Student: One lysine stands out on the face of this target, a charged residue among leucines and valines. The target is a DUF3077 domain-containing protein from Pseudomonas, and the binder is a 71-residue minibinder built from four helices. Here are the two chains.

Target sequence: MTHLKNTTAPPKSQVAVTKAHDFRPINPAGDEILQVRSGVCVIDALEDSSCLLSEVLLFIRDHLDEDAGLKVSGVYLLQEHLINAKAVLDASVSGLMAQRSGGAP
Starting binder: DRLARLIETYEGFDEVARDYLRAGDYPDGARALIKIEDFVEELLDVLEEIPLDDPDAAPFVRPRDRARARR

The two are predicted to dock like this:
């Protein structure tokens, strides 16, 4: 074997992409101000969310061992970053589900 | 201690999800991503439970509740 070929060359588009996903409600009507755009390669989206989550987790770990701990503003910032990462993951899961057999129900 | 366990669980799912997506195994990749979503939800719950020890700070309203109040 000069080259191991594990290619599955599907006849359709090569990679799944995100579906648009709105998040972060801004009023009592539930209007959402932020959106994960559609069409982002889900592998790239996963890498983005992975970097965010890694930074959040390291920051939390470093600050939990300090005498001062986390401040209120620090907790809110961490929550906002986590919400962003989750929105990217949600858009990626939606895209993967739609990619199955061209979106058959 | 709980956070350290969550971090280890996340790293395992991240590698698995990447491998499935590269192989084009979208059903298994989606399942791995859903596990990561569950991890993020758990971490958000932990952060909401952390008591804040700054007695000089006004109690913060969550951003969602703050947006409602400002309307």
């Amino acid at each position: 074997m000069t080259h191991l070929k594990n290619t599955t060359a599907p006849p359709k588009s090569q990679v799944a992409v995100t579906k648009a996903h709105d998040f972060r409600p801004i009023n009592p009507a539930g209007d959402e101000i932020l959106q994960v755009r559609s069409g982002v390669c889900v592998i790239d989206a996963l890498e983005d969310s992975s970097c965010l989550l890694s930074e959040v987790l390291l920051f939390i770990r470093d600050h939990l061992d300090e005498d001062a701990g986390l401040k209120v503003s620090g907790v809110y910032l961490l929550q906002e970053h986590l919400i962003n990462a989750k929105a990217v993951l949600d858009a990626s899961v939606s895209g993967l589900m739609a990619q199955r057999s061209g979106g058959a129900p | 201690d709980r956070l350290a366990r969550l971090i280890e669980t996340y790293e395992g799912f991240d590698e698995v999800a990447r491998d499935y997506l590269r192989a084009g195994d979208y059903p298994d990749g989606a399942r791995a991503l859903i596990k990561i979503e569950d991890f993020v939800e758990e971490l958000l719950d932990v952060l909401e439970e952390i008591p804040l020890d700054d007695p000089d700070a006004a109690p913060f309203v969550r951003p969602r509740d703050r947006a409602r109040a400002r309307r």

Which lysine is it, and what does the binder put against it?

Tutor: It is the target's Lys86. The binder's Glu41 forms a salt bridge with it, and the binder's Val40 packs beside it, reaching the target's Leu53 and Leu82 as well. Both binder residues sit in helix 3, which supplies most of the interface. No binder here has been made or tested in a laboratory; the structures and the effects on binding are all computed predictions.

Student: Round one makes two replacements in helix 3, Ala30→Ser and Leu43→Lys. How does the pair fare against the starting design?

Tutor: The pair is expected to hurt binding, so the starting design remains the current lead. In that design, Ala30 packs on the target's Leu96, and Leu43 sits against Leu57 and Leu82. The model gives no reliable placement for the variant, so its new contacts can't be read. A likely reason is that lysine brings a charge to a greasy spot, though the serine came along too and the two can't be separated.

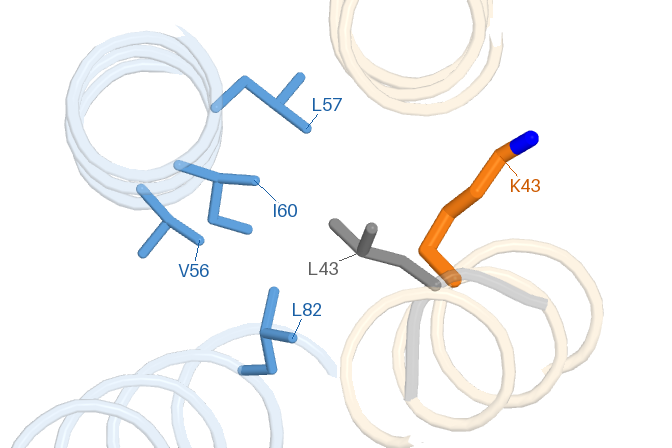
Binder Leu43→Lys laid onto the earlier design's pose, with the old side chain gray, the new one orange, and the target's Val56, Leu57, Ile60 and Leu82 blue. Throughout, dashed lines are the polar contacts of just the one model drawn; some don't hold up in repeat predictions, and the text doesn't count them.

Student: Round two pairs Arg18→Asn in helix 2 with Pro51→Leu near the end of helix 3. What is the verdict?

Tutor: Computed binding goes up by a large margin, and this double variant becomes the current lead. Arg18 packed on the target's Leu46 and hydrogen-bonded to Ser50; Asn18 only grazes Leu46 and Glu47. Pro51 had no lasting contact, whereas Leu51 packs on Val72, Val75 and Tyr76. The new greasy contact probably matters, but the pair shares the credit.

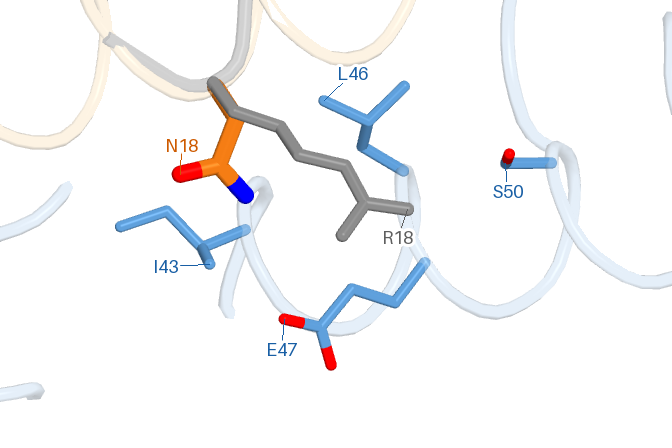
Binder Arg18→Asn beside the target's Ile43, Leu46, Glu47 and Ser50.

Student: In round three, Val40→Ile goes in next to Lys86, and Asp54→Glu changes a loop residue. Does either show an effect?

Tutor: Together they leave predicted binding about where it was, and the current lead stays. Ile40 keeps Val40's contacts with the target's Leu53, Leu82 and Lys86 and adds Ala85. Glu54 still packs on Val72, as Asp54 did. Both replacements are small and preserve the side chain's character, which fits the flat result.

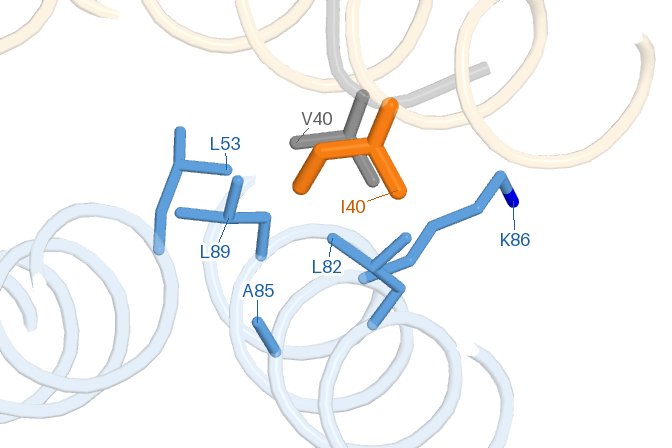
Binder Val40→Ile beside the target's Leu53, Leu82, Ala85, Lys86 and Leu89.

Student: Round four turns to helix 4, near the binder's tail, with Ala67→Ile and Arg68→Ile. What do the predictions say?

Tutor: The predicted effect is positive, and both isoleucines enter the current lead. Neither original residue had a steady target contact. Ile68 now packs on the target's Pro25, while Ile67 lies lightly against Ile26, Asn27 and Pro28. Greasy side chains plausibly suit this loop better than a small alanine and a charged arginine, but the round doesn't show which one counts more.

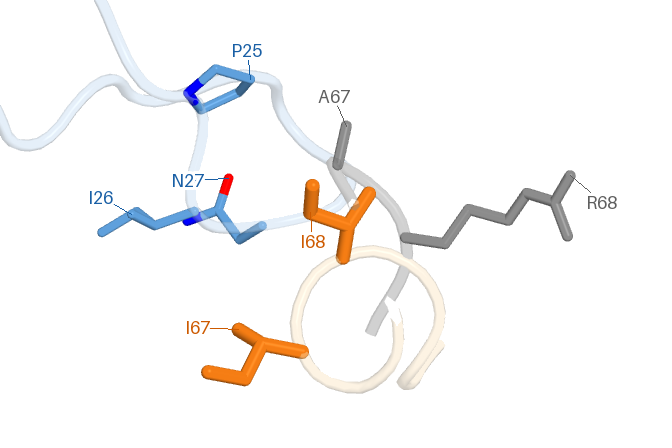
Binder Ala67→Ile and Arg68→Ile, with the old binder laid onto the new pose, near the target's Pro25, Ile26 and Asn27.

Student: Round five replaces two helix 3 residues with aromatic ones: Glu37→Phe and Leu51→Tyr. And the outcome?

Tutor: This pair is expected to reduce affinity sharply, so it is dropped. In the current lead, Glu37 packs on the target's Leu89 and Asp90 and hydrogen-bonds to Asp90's backbone, although its negative charge lies close to that aspartate's own. Leu51 packs on Val72, Val75 and Tyr76. The variant has no dependable pose, so what the aromatic rings would touch is unknown. Phenylalanine does remove a polar side chain that was hydrogen-bonding, which may contribute.

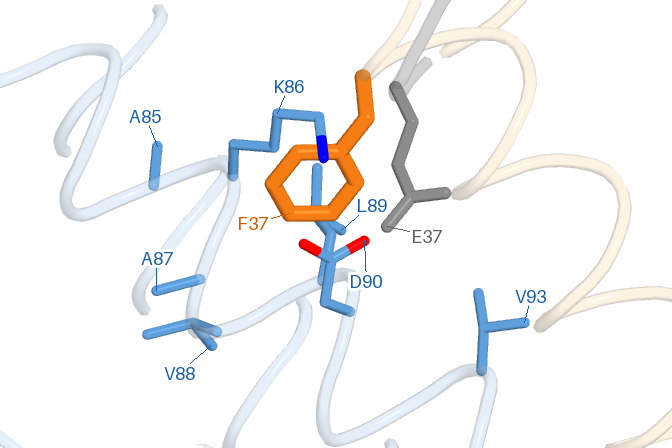
Binder Glu37→Phe laid onto the earlier design's pose, with the target's Ala85, Lys86, Ala87, Val88, Leu89, Asp90 and Val93.

Student: Round six combines Leu33→Arg in helix 3 with Arg62→Pro in helix 4. What happens to the prediction?

Tutor: It falls steeply, and the current lead is unchanged. Leu33 packs on the target's Leu46, Ser92, Val93 and Leu96. Arg62 packs on Tyr76, hydrogen-bonds to Gln79 and forms a salt bridge with Glu80. Again the variant can't be placed with confidence. One replacement puts charge in a mostly greasy pocket, and the other puts a helix-disfavoring proline in a helix; either could be responsible.

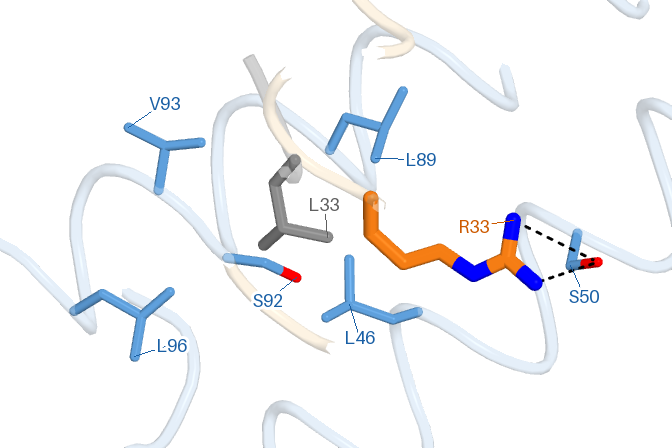
Binder Leu33→Arg beside the target's Leu46, Ser50, Leu89, Ser92, Val93 and Leu96.

Student: Round seven returns to position 37 with Glu37→Gln, alongside Pro63→Gln in helix 4. How does that compare with the current lead?

Tutor: Computed binding goes up, and both glutamines are carried forward. Gln37 packs on the target's Leu89 and Val93 and hydrogen-bonds to Asp90 itself, where Glu37 had bonded to its backbone. A neutral side chain avoids setting one negative charge near another, a plausible source of the gain. Residue 63 has no steady target contact before or after, so its share is unknown.

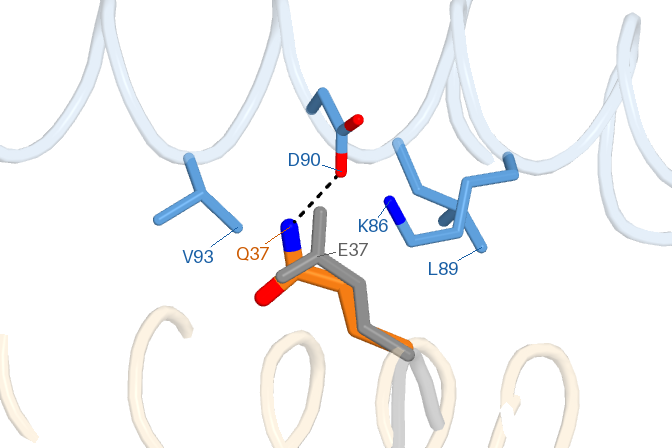
Binder Glu37→Gln beside the target's Lys86, Leu89, Asp90 and Val93.

Student: Round eight makes two modest replacements, Leu3→Ile in helix 1 and Glu48→Asp in helix 3. Do they register?

Tutor: They do: the pair is expected to hurt badly, and neither is kept. Yet Ile3 still packs on the target's Ile60 and Leu64, and Asp48 keeps the hydrogen bond to Gln79. Nearby, Ile7 loses Ile60, while Tyr10 gains hydrogen bonds to Ser50. The contacts don't explain so large a drop.

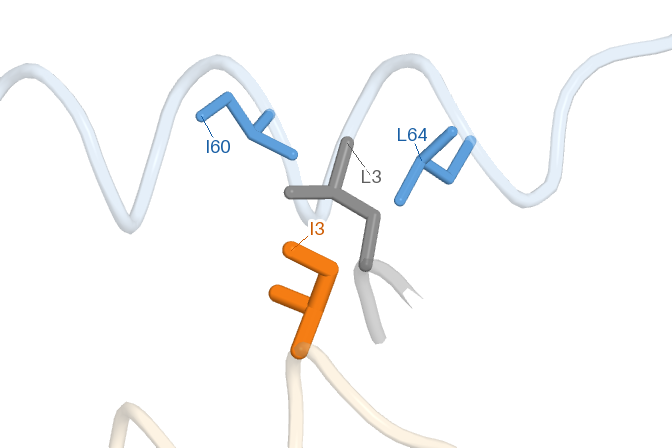
Binder Leu3→Ile, with the old binder laid onto the new pose, beside the target's Ile60 and Leu64.

Student: Round nine keeps Leu3 and tries Glu48→Asp again, this time with Asp1→Ser at the start of the chain. What now?

Tutor: The predicted effect is positive, and this version becomes the current lead. Asp48 hydrogen-bonds to the target's Gln79 just as Glu48 did, and residue 1 merely brushes Leu64 either way. Those contacts offer no clear reason for the gain. The round does suggest that Asp48 alone was not behind the drop in round eight, which shifts suspicion to Ile3.

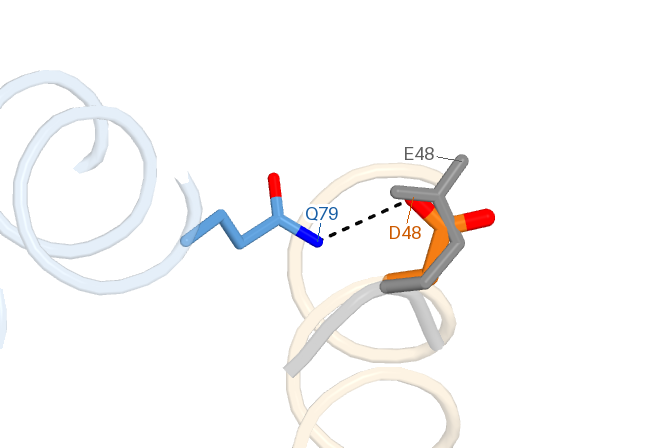
Binder Glu48→Asp beside the target's Gln79.

Student: Round ten tests Leu33→Phe, together with Val61→Asn in helix 4. Is the larger greasy side chain accepted?

Tutor: The pair is expected to reduce affinity, so Leu33 and Val61 stay. Phe33 keeps the target's Leu46 and picks up Leu89 but gives up Ser92 and Val93. Asn61 gains a hydrogen bond to Tyr76, while the binder's Tyr26 loses its bond to Ala16's backbone. Phenylalanine may simply be too bulky for leucine's place.

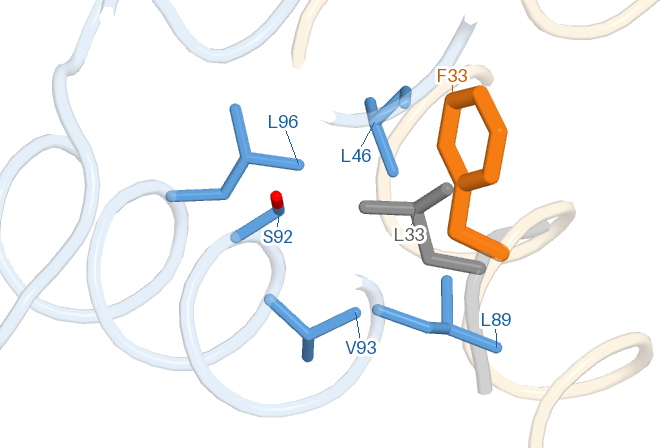
Binder Leu33→Phe beside the target's Leu46, Leu89, Ser92, Val93 and Leu96.

Student: Round eleven has Tyr26→Trp and Leu33→Glu, both in helix 3. Where does that land?

Tutor: Below the current lead, which holds: computed binding goes down. Tyr26 hydrogen-bonds to the backbone of the target's Ala16 and packs on Ala16, Leu96 and Gln99. Trp26 reaches Val15 and Ala16 but loses that bond and the other two neighbors. Glu33 trades Ser92 and Val93 for Leu89. A charge at 33 is a likely handicap, but the tryptophan may be one as well.

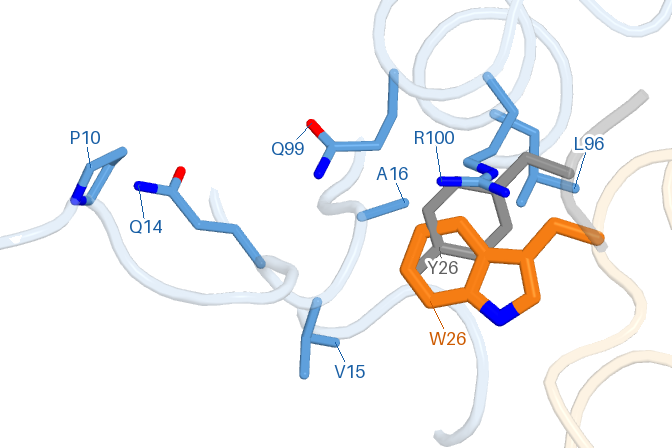
Binder Tyr26→Trp beside the target's Pro10, Gln14, Val15, Ala16, Leu96, Gln99 and Arg100.

Student: Round twelve brings back Val61→Asn, now with its helix 4 neighbor changed too, Phe60→Val. Any difference?

Tutor: No real one; predicted affinity is about level, and the current lead stays as it is. Val60 keeps the target's Tyr76 but lets go of Val72, while Asn61 hydrogen-bonds to Tyr76. The new bond may offset the smaller greasy contact. The level result also makes Asn61 a less likely culprit in round ten.

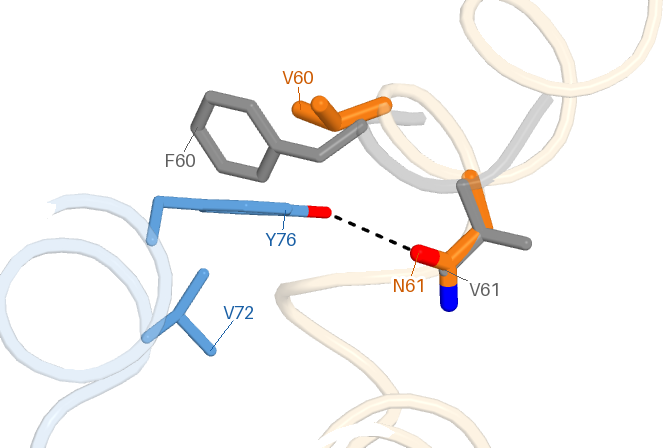
Binder Phe60→Val and Val61→Asn beside the target's Val72 and Tyr76.

Student: Round thirteen goes to the lysine's partner, with Glu41→Gln, plus Arg66→Ala in helix 4. Does the salt bridge matter?

Tutor: Less than one might think: the pair is predicted to change almost nothing, and it is not adopted. Gln41 still packs on the target's Lys86 but, being neutral, can't form the salt bridge. Residue 66 only skims Pro28 in both versions. Perhaps the remaining packing is enough, though an opposing effect from Ala66 can't be excluded.

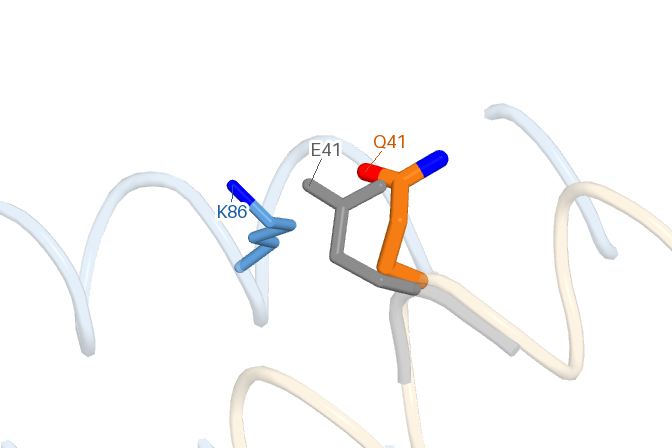
Binder Glu41→Gln beside the target's Lys86.

Student: Round fourteen joins Leu3→Ile with Val40→Ala. What is expected?

Tutor: A loss, so both original residues remain. Ala40 holds on to the target's Lys86 but drops Leu53 and Leu82, as a shorter side chain might. Ile3 packs on Ile60 and Leu64, yet this is its second appearance in a losing pair, so the blame may be shared.

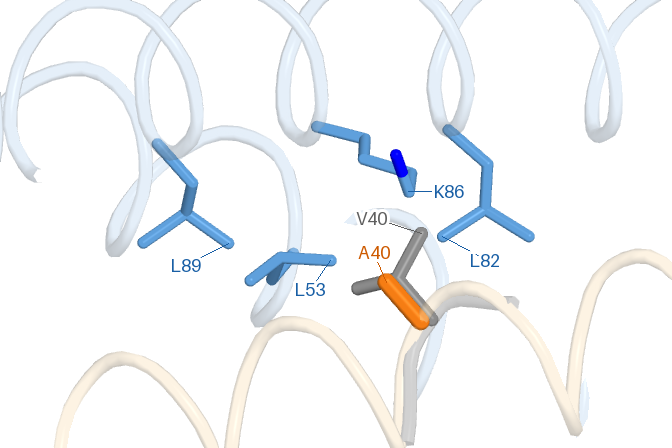
Binder Val40→Ala beside the target's Leu53, Leu82, Lys86 and Leu89.

Student: Round fifteen enlarges one helix 3 residue and trims another: Ala30→Leu and Leu44→Val. Do they balance out?

Tutor: Not in the predictions, where the effect is negative and the current lead stands. Leu30 keeps the target's Leu96 and adds Met97. Val44 keeps Leu82 but no longer packs on Gln79 or Ile83, though its backbone now hydrogen-bonds to Gln79. Tyr26 also loses its contacts with Ala16. The smaller side chain at 44 may cost packing, or the larger one at 30 may disturb its surroundings.

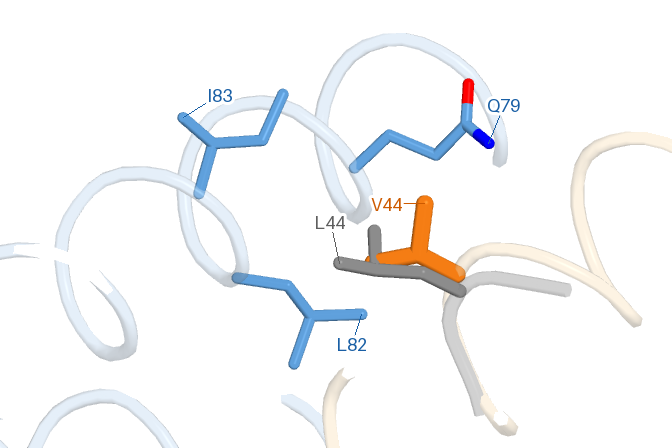
Binder Leu44→Val beside the target's Gln79, Leu82 and Ile83.

Student: Round sixteen offers Leu33→Tyr with Arg64→Ile in helix 4. How does tyrosine do at 33?

Tutor: This pair is expected to hurt, and the current lead is kept. Tyr33 packs on the target's Leu46 and Leu89 but not on Ser92 or Val93, the same exchange seen with Phe33 and Glu33. Residue 64 has only a faint contact, moving from Gln79 to Ile60. The whole binder also shifts, so the loss can't be pinned on one side chain.

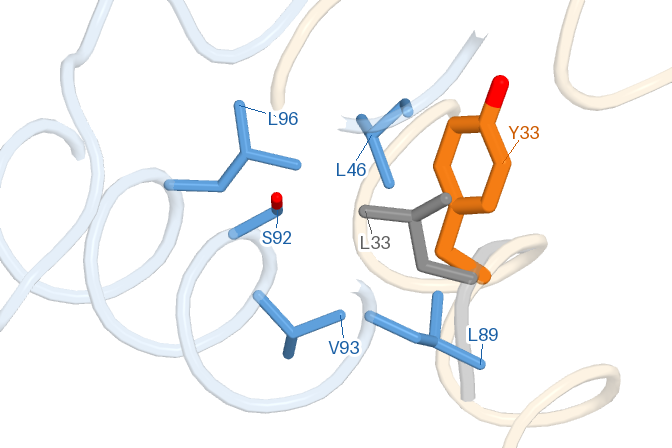
Binder Leu33→Tyr beside the target's Leu46, Leu89, Ser92, Val93 and Leu96.

Student: Which design finishes as the overall best?

Tutor: The one from round nine, predicted to bind far better than the start. It carries Asp1→Ser, Arg18→Asn, Glu37→Gln, Glu48→Asp, Pro51→Leu, Pro63→Gln, Ala67→Ile and Arg68→Ile.

Final binder: SRLARLIETYEGFDEVANDYLRAGDYPDGARALIKIQDFVEELLDVLDEILLDDPDAAPFVRQRDRIIARR

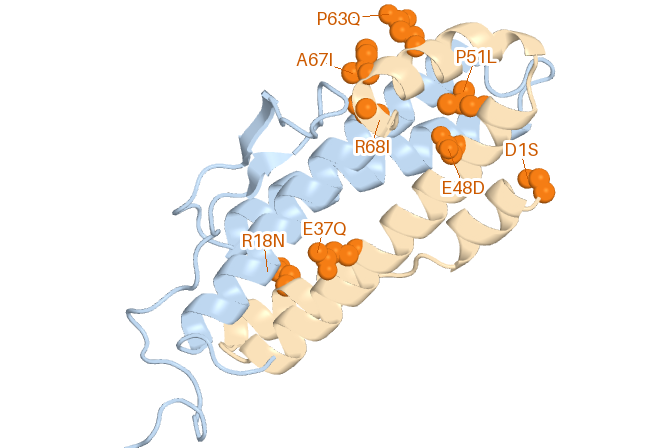
The whole final complex, with the target pale blue, the binder pale orange, and the side chains that differ from the start shown as orange spheres.

Student: So what does this target want from a binder?

Tutor: The predictions favor a greasy helix 3 with a few well-placed polar groups. Leucine is the best choice seen at 33, against the target's Leu46 and Val93: arginine, phenylalanine, glutamate and tyrosine all came in losing pairs. Leucine also looks right at 43 and 44, and at 51 it meets Val72 and Val75. Position 40 accepts valine or isoleucine, while alanine is probably too small.

At 37, facing Asp90, a neutral side chain that can hydrogen-bond is favored; glutamine came with a gain, phenylalanine with a steep loss. Tyr26 seems worth keeping for its bond to Ala16's backbone. Aspartate serves at 48, beside Gln79. Opposite Lys86, glutamate is reasonable at 41, but its salt bridge doesn't look essential.

In helix 1, leucine is the safer choice at 3. In helix 4, isoleucines at 67 and 68 suit the loop around Pro25 and Ile26, and position 60 tolerates valine when asparagine is at 61. What to avoid is charge in the greasy pockets, a second negative charge beside Asp90, and proline within a contacting helix. Most of these replacements were tried in pairs, so each lesson is a lean, not a proof.